A surface that mixes exposed aromatic rings and glycine backbone with flexible, positively charged side chains poses a double problem: a partner must cover its oily parts while compensating any polar groups it strips of water. Such a surface, on a SLOG family protein from Enterobacteriaceae, was the target of a 79-residue helical minibinder.

Target sequence: MARWKISEPYRVGVSGSRYWDDYPLFEKRMNQMLHNLPHDKVHLIAGGARSGADLHVRRYAKDYGFKYTTFPADWDGPYRKGAGFRRNEWMGDVITHLVAFWDFKSPGTKHMIDIANREDKNIIVQVFRVFPQQTRQ

Starting binder: PTFEEILKQYPEDKEFTMEEFIELFKDYLKAVGASEEEITRLSDILAADVDNYLSDHDEDTITAKEAVEFVEALIPEVQ

Computed backbone of the complex, before any changes:
């Protein structure tokens, strides 16, 4: 069974709180983070959730023409309800950069940030504080 | 009784928010004499597991049946 390799030197993982929904802000912060990196040497990576930063990175990659790969959790695999935790560990083995959009509450995003901050990972980490999207008030 | 046994007393389709489930787990750990450090460490692992699941499935609650499954996935970390 062949394993997919990501050959680009800048492997930029994106993680974020699930209730945050602000593509213009996402776009601004990604442009800020990536402006010094050669476009053709960047590969965007996300977990594949249906909302929040994961949805925004899919749109951003399409709009700006970046290579993009998801790291889906194997919820039917041997780790069962721990599969998301294991997916984050695998992402930590691959990425060179993490851009996190965190409300300072989401435990899943905190886990990804904690992995990326481990001394032996040598990952460049940028955390942007975000606030959950509020409905009409 | 173990936390898994406590959870099995609920109807399988009983719904919990992540916050409700984690507070129940913390209350259990306090009752069995776990240290503050153990409570924090284990509850952080469990919360990450649940949040990852809810995020990937775009759900806001878990069922009691799912709660048991989260505990089963955690058991190696507790022992």
């Amino acid at each position: 069974m062949a394993r997919w390799k990501i050959s680009e030197p800048y492997r930029v993982g994106v993680s974020g709180s699930r209730y945050w929904d602000d593509y213009p802000l996402f776009e601004k912060r990604m442009n800020q983070m990536l402006h010094n990196l050669p476009h053709d040497k960047v590969h965007l990576i996300a977990g594949g959730a249906r909302s929040g930063a994961d949805l925004h990175v899919r749109r951003y990659a399409k709009d700006y023409g970046f290579k993009y790969t998801t790291f889906p959790a194997d919820w039917d695999g041997p780790y069962r309800k721990g599969a998301g935790f294991r997916r984050n560990e695998w992402m930590g083995d691959v990425i060179t950069h993490l851009v996190a959009f965190w409300d300072f509450k989401s435990p899943g995003t905190k886990h990804m940030i904690d992995i990326a901050n481990r001394e032996d990972k040598n990952i460049i980490v940028q955390v942007f504080r975000v606030f959950p999207q509020q409905t009409r008030q | 009784p173990t936390f898994e046994e406590i959870l099995k007393q609920y109807p399988e389709d009983k719904e919990f928010t992540m916050e409700e489930f984690i507070e129940l787990f913390k209350d259990y750990l306090k009752a069995v004499g776990a240290s503050e450090e153990e409570i924090t460490r284990l509850s952080d692992i469990l919360a990450a597991d649940v949040d990852n699941y809810l995020s990937d499935h775009d759900e806001d609650t878990i069922t009691a049946k799912e709660a048991v499954e989260f505990v089963e996935a955690l058991i190696p970390e507790v022992q």

All structures and binding outcomes here were estimated by computation, and none was measured. Every swap was made in the binder, and each mutant was compared with the working design, the best obtained up to that point.

The first mutant combined p.Asn52Gln, p.Glu66Arg and p.Phe70Ile. Asn52, in helix 3, had rested on target Gly84, while Glu66 and Phe70, in helix 4, lay against target Lys81. In this mutant, predicted recognition of the target was poorer. Gln52 hydrogen-bonded to target Gly84, Arg87 and Asn88, and Arg66 paired with target Asp76. However, Ile70 only grazed the target, and binder Tyr53 and Glu69 let go of Lys81, losses that may have outweighed the new bonds.

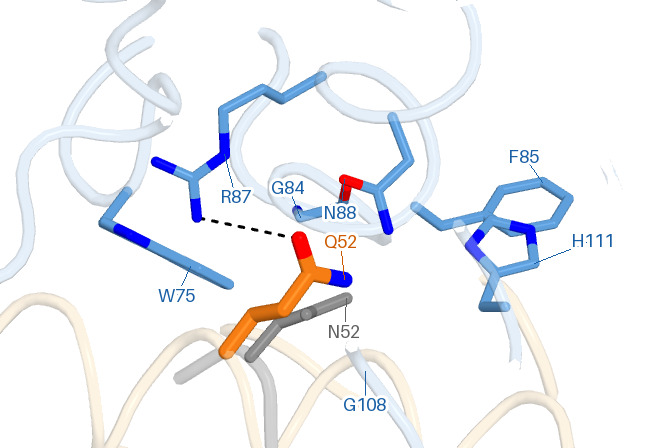
The p.Asn52Gln swap, old side chain gray and new orange, with target residues including Gly84, Arg87 and Asn88 in blue. Only one of the repeated predictions is pictured each time, with dashes for its possible hydrogen bonds; the description keeps to bonds found in a majority of the models.

Next came p.Asp51Arg, p.Ser55Lys and p.Asp58Leu. Asp51 had hydrogen-bonded to target Ser106 and the Gly108 backbone, Ser55 touched target Arg18, and loop residue Asp58 made only glancing contact. Together, the swaps pushed predicted binding sharply downward. No reliable bound arrangement emerged. Trading two acids for two bases near target arginines plausibly caused repulsion.

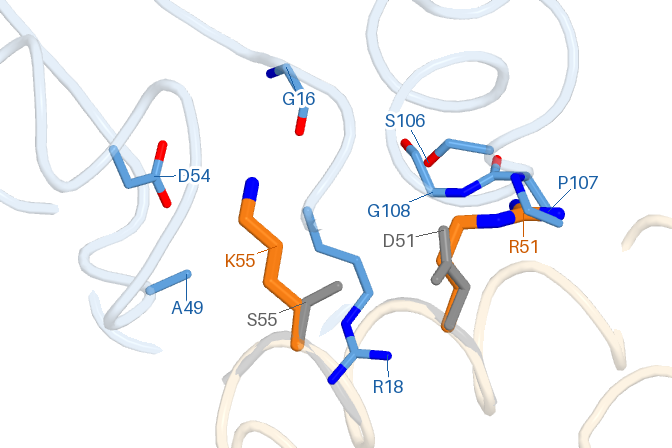
The p.Asp51Arg and p.Ser55Lys swaps, laid onto the earlier pose, near target Arg18, Ser106 and Pro107.

Another mutant carried p.Asn52Lys, p.Tyr53Met and p.Glu66Tyr. Asn52 had touched target Gly84, Tyr53 spanned target Trp75 and Lys81, and Glu66 adjoined that lysine. Against the working design, its predicted binding was judged far worse. The complex could not be modelled with confidence, so repulsion between Lys52 and target Arg87 was only one possible cause.

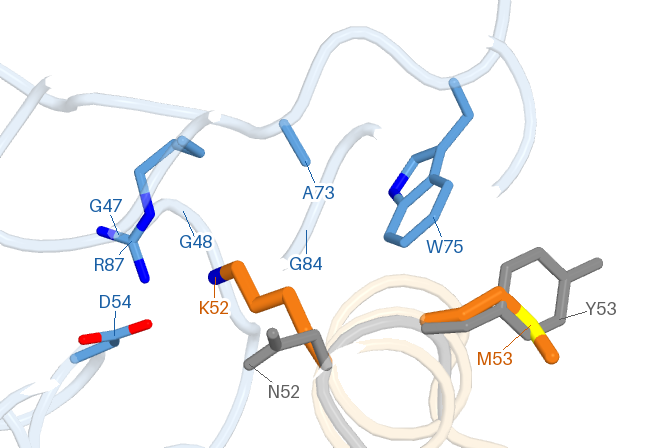
The p.Asn52Lys and p.Tyr53Met swaps beside target Trp75, Gly84 and Arg87.

The swaps p.Asp49Asn, p.Pro76Ala and p.Glu77Leu followed. Asp49, in helix 3, had brushed target Lys81, Gly82 and Phe85; the other two, in helix 4, had no steady contact. In the modelled complex, this mutant bound more favorably and became the working design. Asn49, Leu77 and binder Ala48 all settled against target Phe85. Its ring probably preferred neutral neighbors to carboxylates, which are costly to dehydrate, though no single swap could be credited.

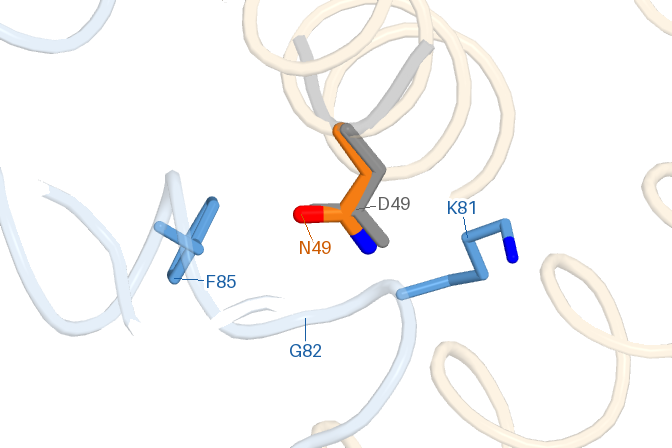
The p.Asp49Asn swap with target Lys81, Gly82 and Phe85.

Consider p.Met18Phe, p.Asn52Tyr and p.Tyr53Phe, made where Met18 of helix 2 met target Pro107, Asn52 met target Gly84, and Tyr53 met target Trp75 and Lys81. The combination greatly worsened predicted binding. Both phenylalanines kept the old contacts, and Tyr52 added hydrogen bonds to target Asn88, Gly108 and His111. The contacts did not explain the loss, although a rigid ring at 52 may have strained the fit.

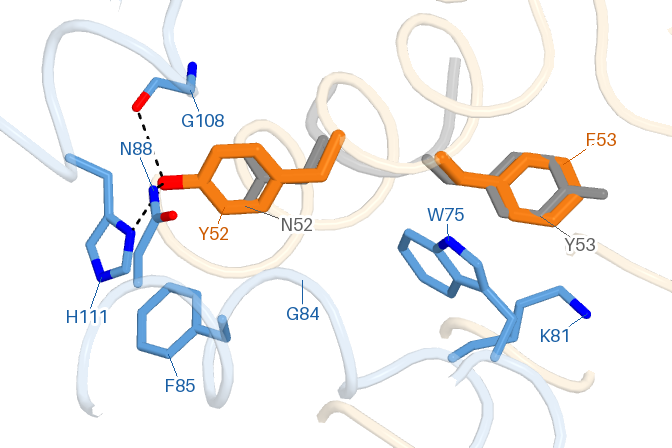
The p.Asn52Tyr and p.Tyr53Phe swaps among target Trp75, Lys81, Asn88 and His111.

The next mutant joined p.Glu4Leu and p.Leu24Met, at positions lacking steady target contact, to p.Asn52Ala, opposite target Gly84. Predicted recognition was better, and all three were carried forward. Ala52 touched target Trp75, binder Asn49 hydrogen-bonded to the Gly84 backbone, and binder Asp44 paired with target Lys110, although binder Asp56 lost its salt bridge to target Arg87. Removing an amide that had no hydrogen bond to the target plausibly helped, but that swap was not isolated.

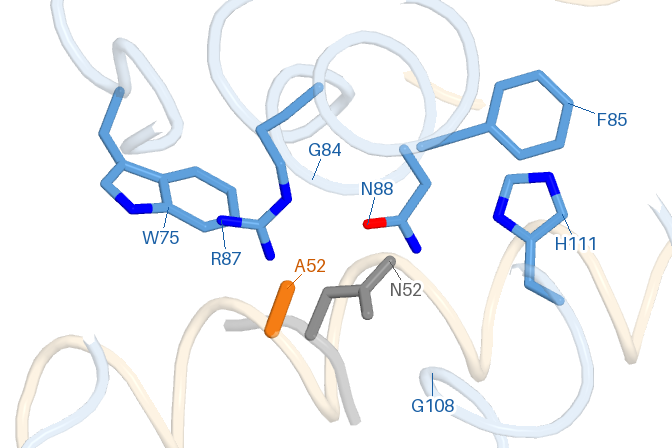
The p.Asn52Ala swap facing target Trp75, Gly84 and Arg87.

The lone swap p.Ala48Val altered a helix 3 residue that touched target His111. It pushed predicted binding upward and entered the working design. Val48 reached target Phe85 and Pro107 as well as His111, so its two extra methyl groups probably filled a hollow among the three rings.

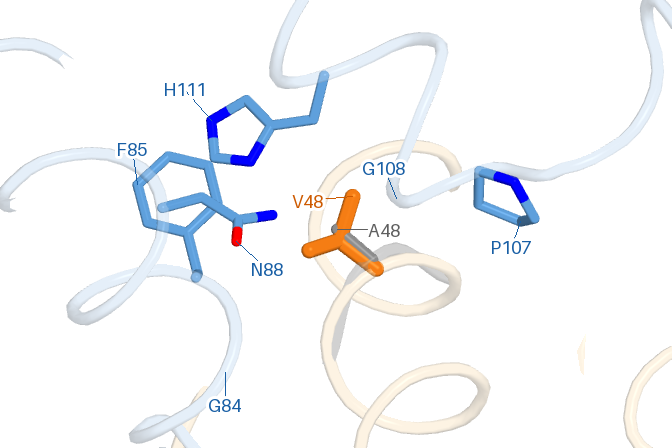
The p.Ala48Val swap amid target Phe85, Pro107 and His111.

Then came p.Ile45Val, p.Leu54Tyr and p.Phe70Met. Ile45 had leaned on target Phe85, Leu54 skimmed target Arg18, and Phe70 lay on target Lys81. Set against the working design, this mutant's computed binding was far worse. The replacements kept those partners, but binder Met18 lost target Pro107 and binder Glu66 lost Lys81. Altered packing between the binder's helices may have been responsible.

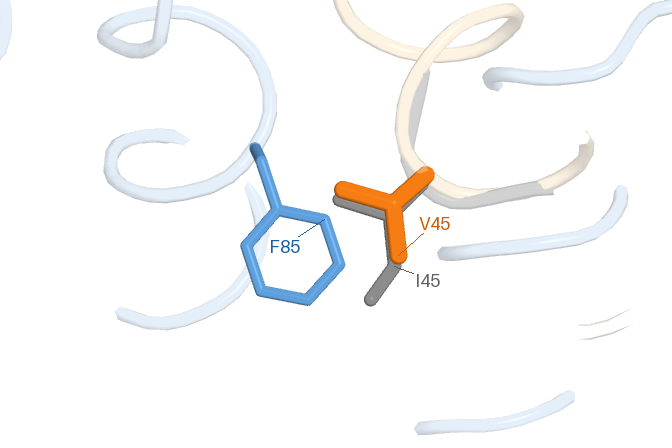
The p.Ile45Val swap next to target Phe85.

With p.Ala52Leu, a larger side chain replaced the methyl group touching target Trp75. In the modelled complex, the mutant bound about as favorably as the working design, which was retained. Leu52 also reached target Gly84 and Gly108, while binder Asp44 lost its salt bridge to target Lys110. The position apparently had room for an aliphatic chain without rewarding it.

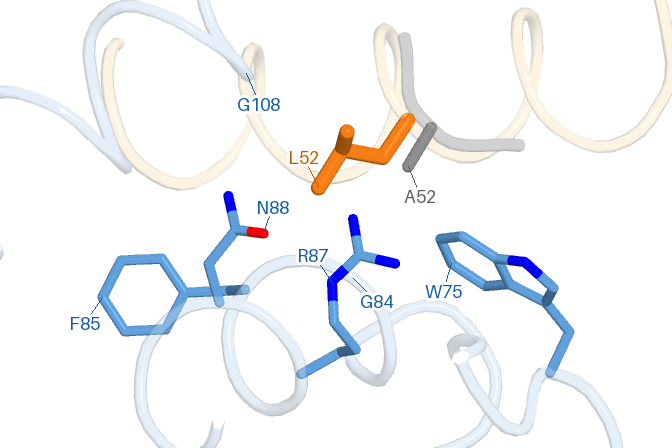
The p.Ala52Leu swap with target Trp75, Gly84 and Gly108.

Take p.Ser55Gln, p.Asp56Glu and p.Leu77Ile. Ser55 had grazed target Arg18, Asp56 hydrogen-bonded to target Trp75, and Leu77 covered target Phe85 and Arg86. The set left predicted binding essentially alone and was not kept. Gln55 lay against Arg18 and Glu56 gained a salt bridge to target Arg87, whereas Ile77 held only Phe85. The gains and losses may have cancelled, or each mattered little.

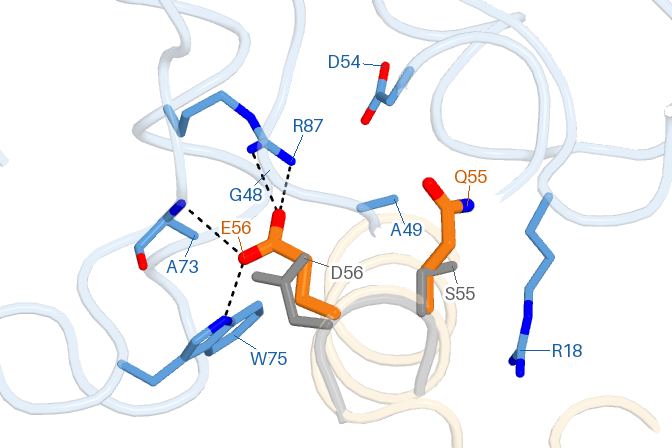
The p.Asp56Glu and p.Ser55Gln swaps near target Arg18, Trp75 and Arg87.

The swaps p.Ala52Glu, p.Leu54Met and p.Phe70Trp changed residues that had, respectively, touched target Trp75, brushed target Arg18 and rested on target Lys81. In this mutant, predicted recognition was poorer. Glu52 formed a salt bridge with target Arg87 and Trp70 stayed on Lys81, but binder Tyr53 lost that lysine and binder Met18 lost target Pro107. Partly burying a charge, or accommodating the larger ring, perhaps cost more than the ion pair returned.

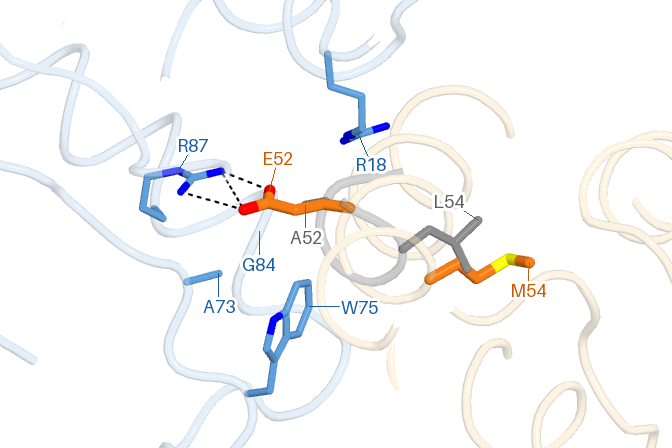
The p.Ala52Glu and p.Leu54Met swaps beside target Arg18, Trp75 and Arg87.

Another mutant brought together p.Ala52Met, p.Tyr53His and p.Phe70Val. Ala52 and Tyr53 had shared target Trp75, while Tyr53 and Phe70 shared target Lys81. These swaps drove predicted binding steeply downward. Those contacts survived and Met52 added more, but binder Asn49 left target Phe85 and binder Asp44 left target Lys110. Since leucine had been tolerated at 52, the smaller side chains at 53 and 70 seemed the likelier cause.

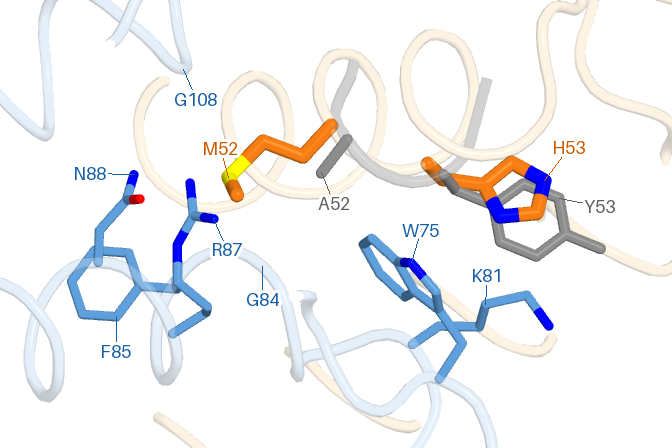
The p.Ala52Met and p.Tyr53His swaps with target Trp75, Lys81 and Gly84.

Next, p.Val48Trp, p.Tyr53Leu and p.Phe70Asn replaced the valine among target Phe85, Pro107 and His111 and both aromatic neighbors of target Lys81. Compared with the working design, predicted binding was judged far worse. No dependable placement on the target was found. Tryptophan may have overfilled the hollow, and losing two rings may have loosened the binder itself.

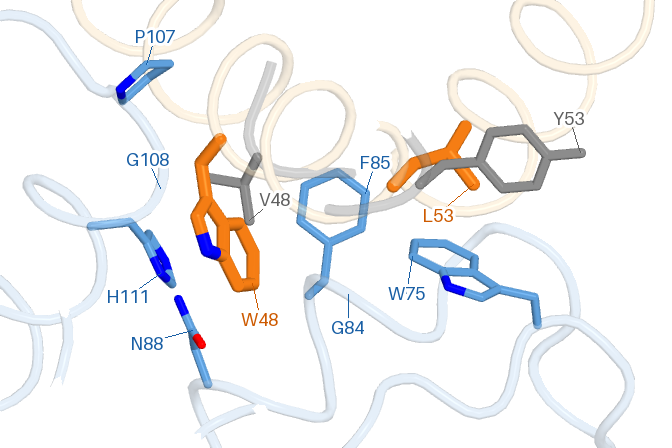
The p.Val48Trp and p.Tyr53Leu swaps near target Trp75, Phe85, Pro107 and His111.

The swap p.Asn49Ser shortened a residue that touched target Lys81, Gly82 and Phe85 and hydrogen-bonded to the backbone of target Gly84 and Phe85. In the modelled complex, the mutant bound about as well as the working design, and asparagine stayed. Ser49 scarcely reached the target, while binder Ala52 gained contact with Gly84. The amide's hydrogen bonds thus seemed to bring little net benefit, perhaps because they merely replaced bonds to water.

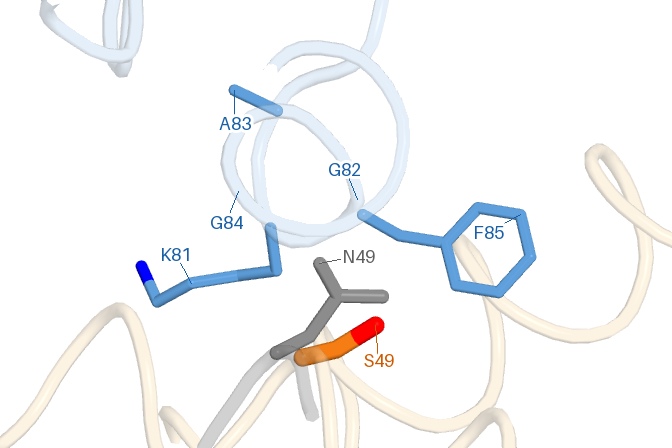
The p.Asn49Ser swap along target Lys81, Gly82, Gly84 and Phe85.

Consider p.Asp56Glu by itself, at the helix 3 acid hydrogen-bonded to target Trp75. It left predicted binding about the same and was not adopted. Glu56 kept that bond, added others to target Arg50 and the backbone of target Ala73, and paired with target Arg87. Dehydrating and ordering the longer side chain may have consumed the gain.

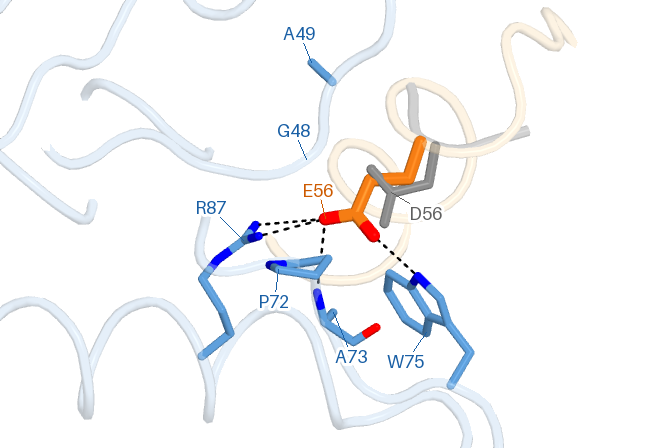
The p.Asp56Glu swap with target Ala73, Trp75 and Arg87.

The swaps p.Val48Gln, p.Asp51Ser and p.Leu77Met came together. On the target, Val48 had contacted Phe85, Pro107 and His111; binder Asp51 also met Pro107, and binder Leu77 met Phe85 and Arg86. Predicted recognition was far poorer. Gln48 and Ser51 kept the same neighbors, but Met77 lost Arg86 and binder Asn49 lost its packing against target Lys81 and Phe85. A polar amide among the rings was a plausible liability, as was removing an acid near a basic surface.

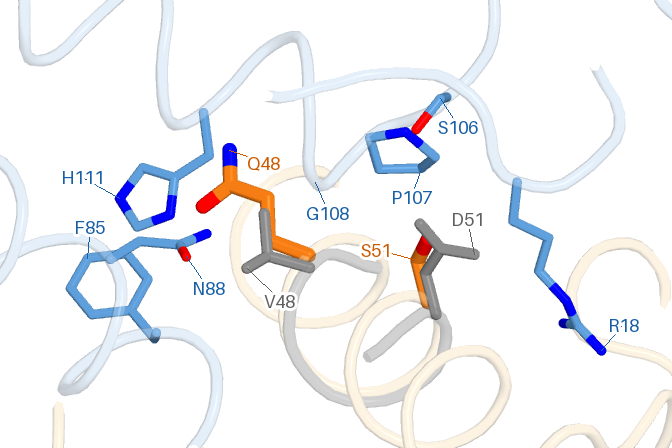
The p.Val48Gln and p.Asp51Ser swaps among target Phe85, Ser106, Pro107 and His111.

Another mutant bore p.Tyr53Asp, p.Asp60Asn and p.Phe70Trp. Tyr53 had bridged target Trp75 and Lys81, loop residue Asp60 skimmed target Arg18 and Tyr19, and Phe70 adjoined Lys81. The changes sent predicted binding far downward. Asn60 hydrogen-bonded to both its neighbors, but Asp53 and binder Glu66 no longer touched Lys81, and binder His57 left Trp75. A short carboxylate probably could not replace tyrosine's broad packing surface.

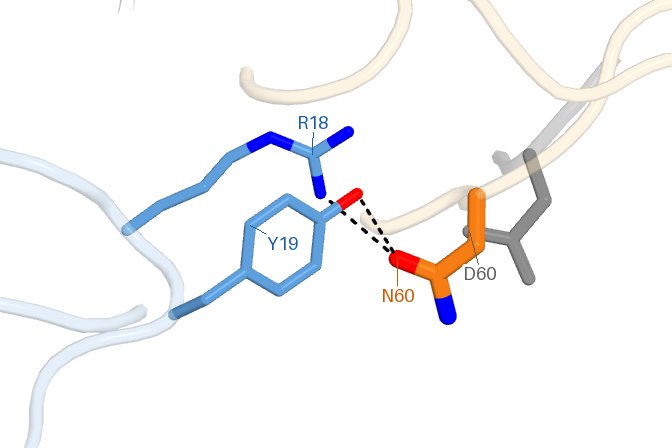
The p.Asp60Asn swap beside target Arg18 and Tyr19.

With p.Val48Gln, p.Leu54Met and p.Phe70His, the swaps fell on the valine against target Phe85, Pro107 and His111, the leucine grazing target Arg18, and the ring on target Lys81. Weighed against the working design, computed binding was far worse. Gln48 lost Phe85, His70 stayed on Lys81, and binder Asn49 lost its bond to target Gly84. Added polarity at two nonpolar positions was the likely cost.

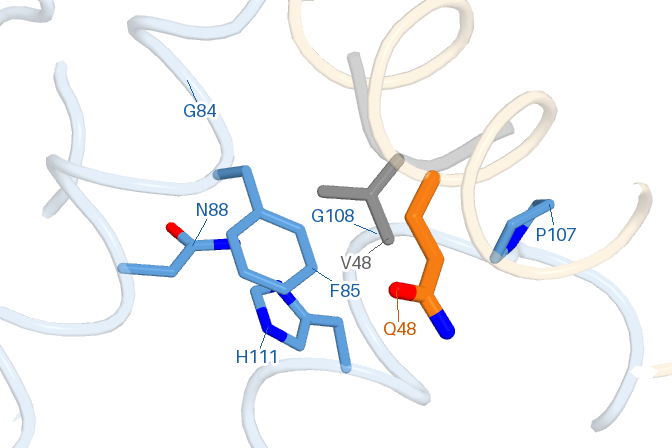
The p.Val48Gln swap facing target Phe85, Pro107 and His111.

The best design overall therefore carried p.Glu4Leu, p.Leu24Met, p.Ala48Val, p.Asp49Asn, p.Asn52Ala, p.Pro76Ala and p.Glu77Leu. Its interface was modelled with confidence, and its predicted binding was far better than that of the starting binder.

Final binder: PTFLEILKQYPEDKEFTMEEFIEMFKDYLKAVGASEEEITRLSDILAVNVDAYLSDHDEDTITAKEAVEFVEALIALVQ

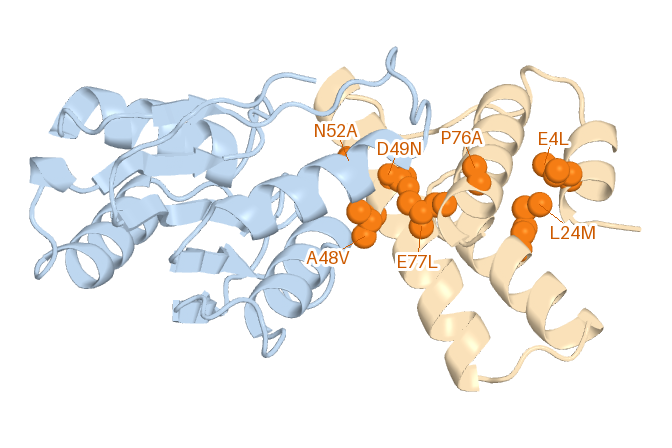
The whole final complex, target pale blue and binder pale orange, with side chains that differ from the start as orange spheres.

The predictions favored a binder that met the target's rings with compact, uncharged side chains, mainly from helix 3. Valine at 48, among target Phe85, Pro107 and His111, was the only gain traced to a single swap. Alanine or leucine suited 52, asparagine or serine suited 49, and leucine or isoleucine at 77 joined binder Ile45 on Phe85. The favored designs kept binder Tyr53 across target Trp75 and Lys81, and binder Phe70 against that lysine. Binder acids at 44, 58 and 69 paired with target Lys110, Arg18 and Lys81, aspartate remained at 51, and either acid served at 56.

The predictions disfavored every mutant that replaced binder Asp51, Tyr53, Leu54 or Phe70, put glutamine or tryptophan at 48, or put a charged or large polar residue at 52, although these swaps always came with others. Extra hydrogen bonds and salt bridges did not by themselves improve predicted binding, which seemed to depend more on a close nonpolar fit.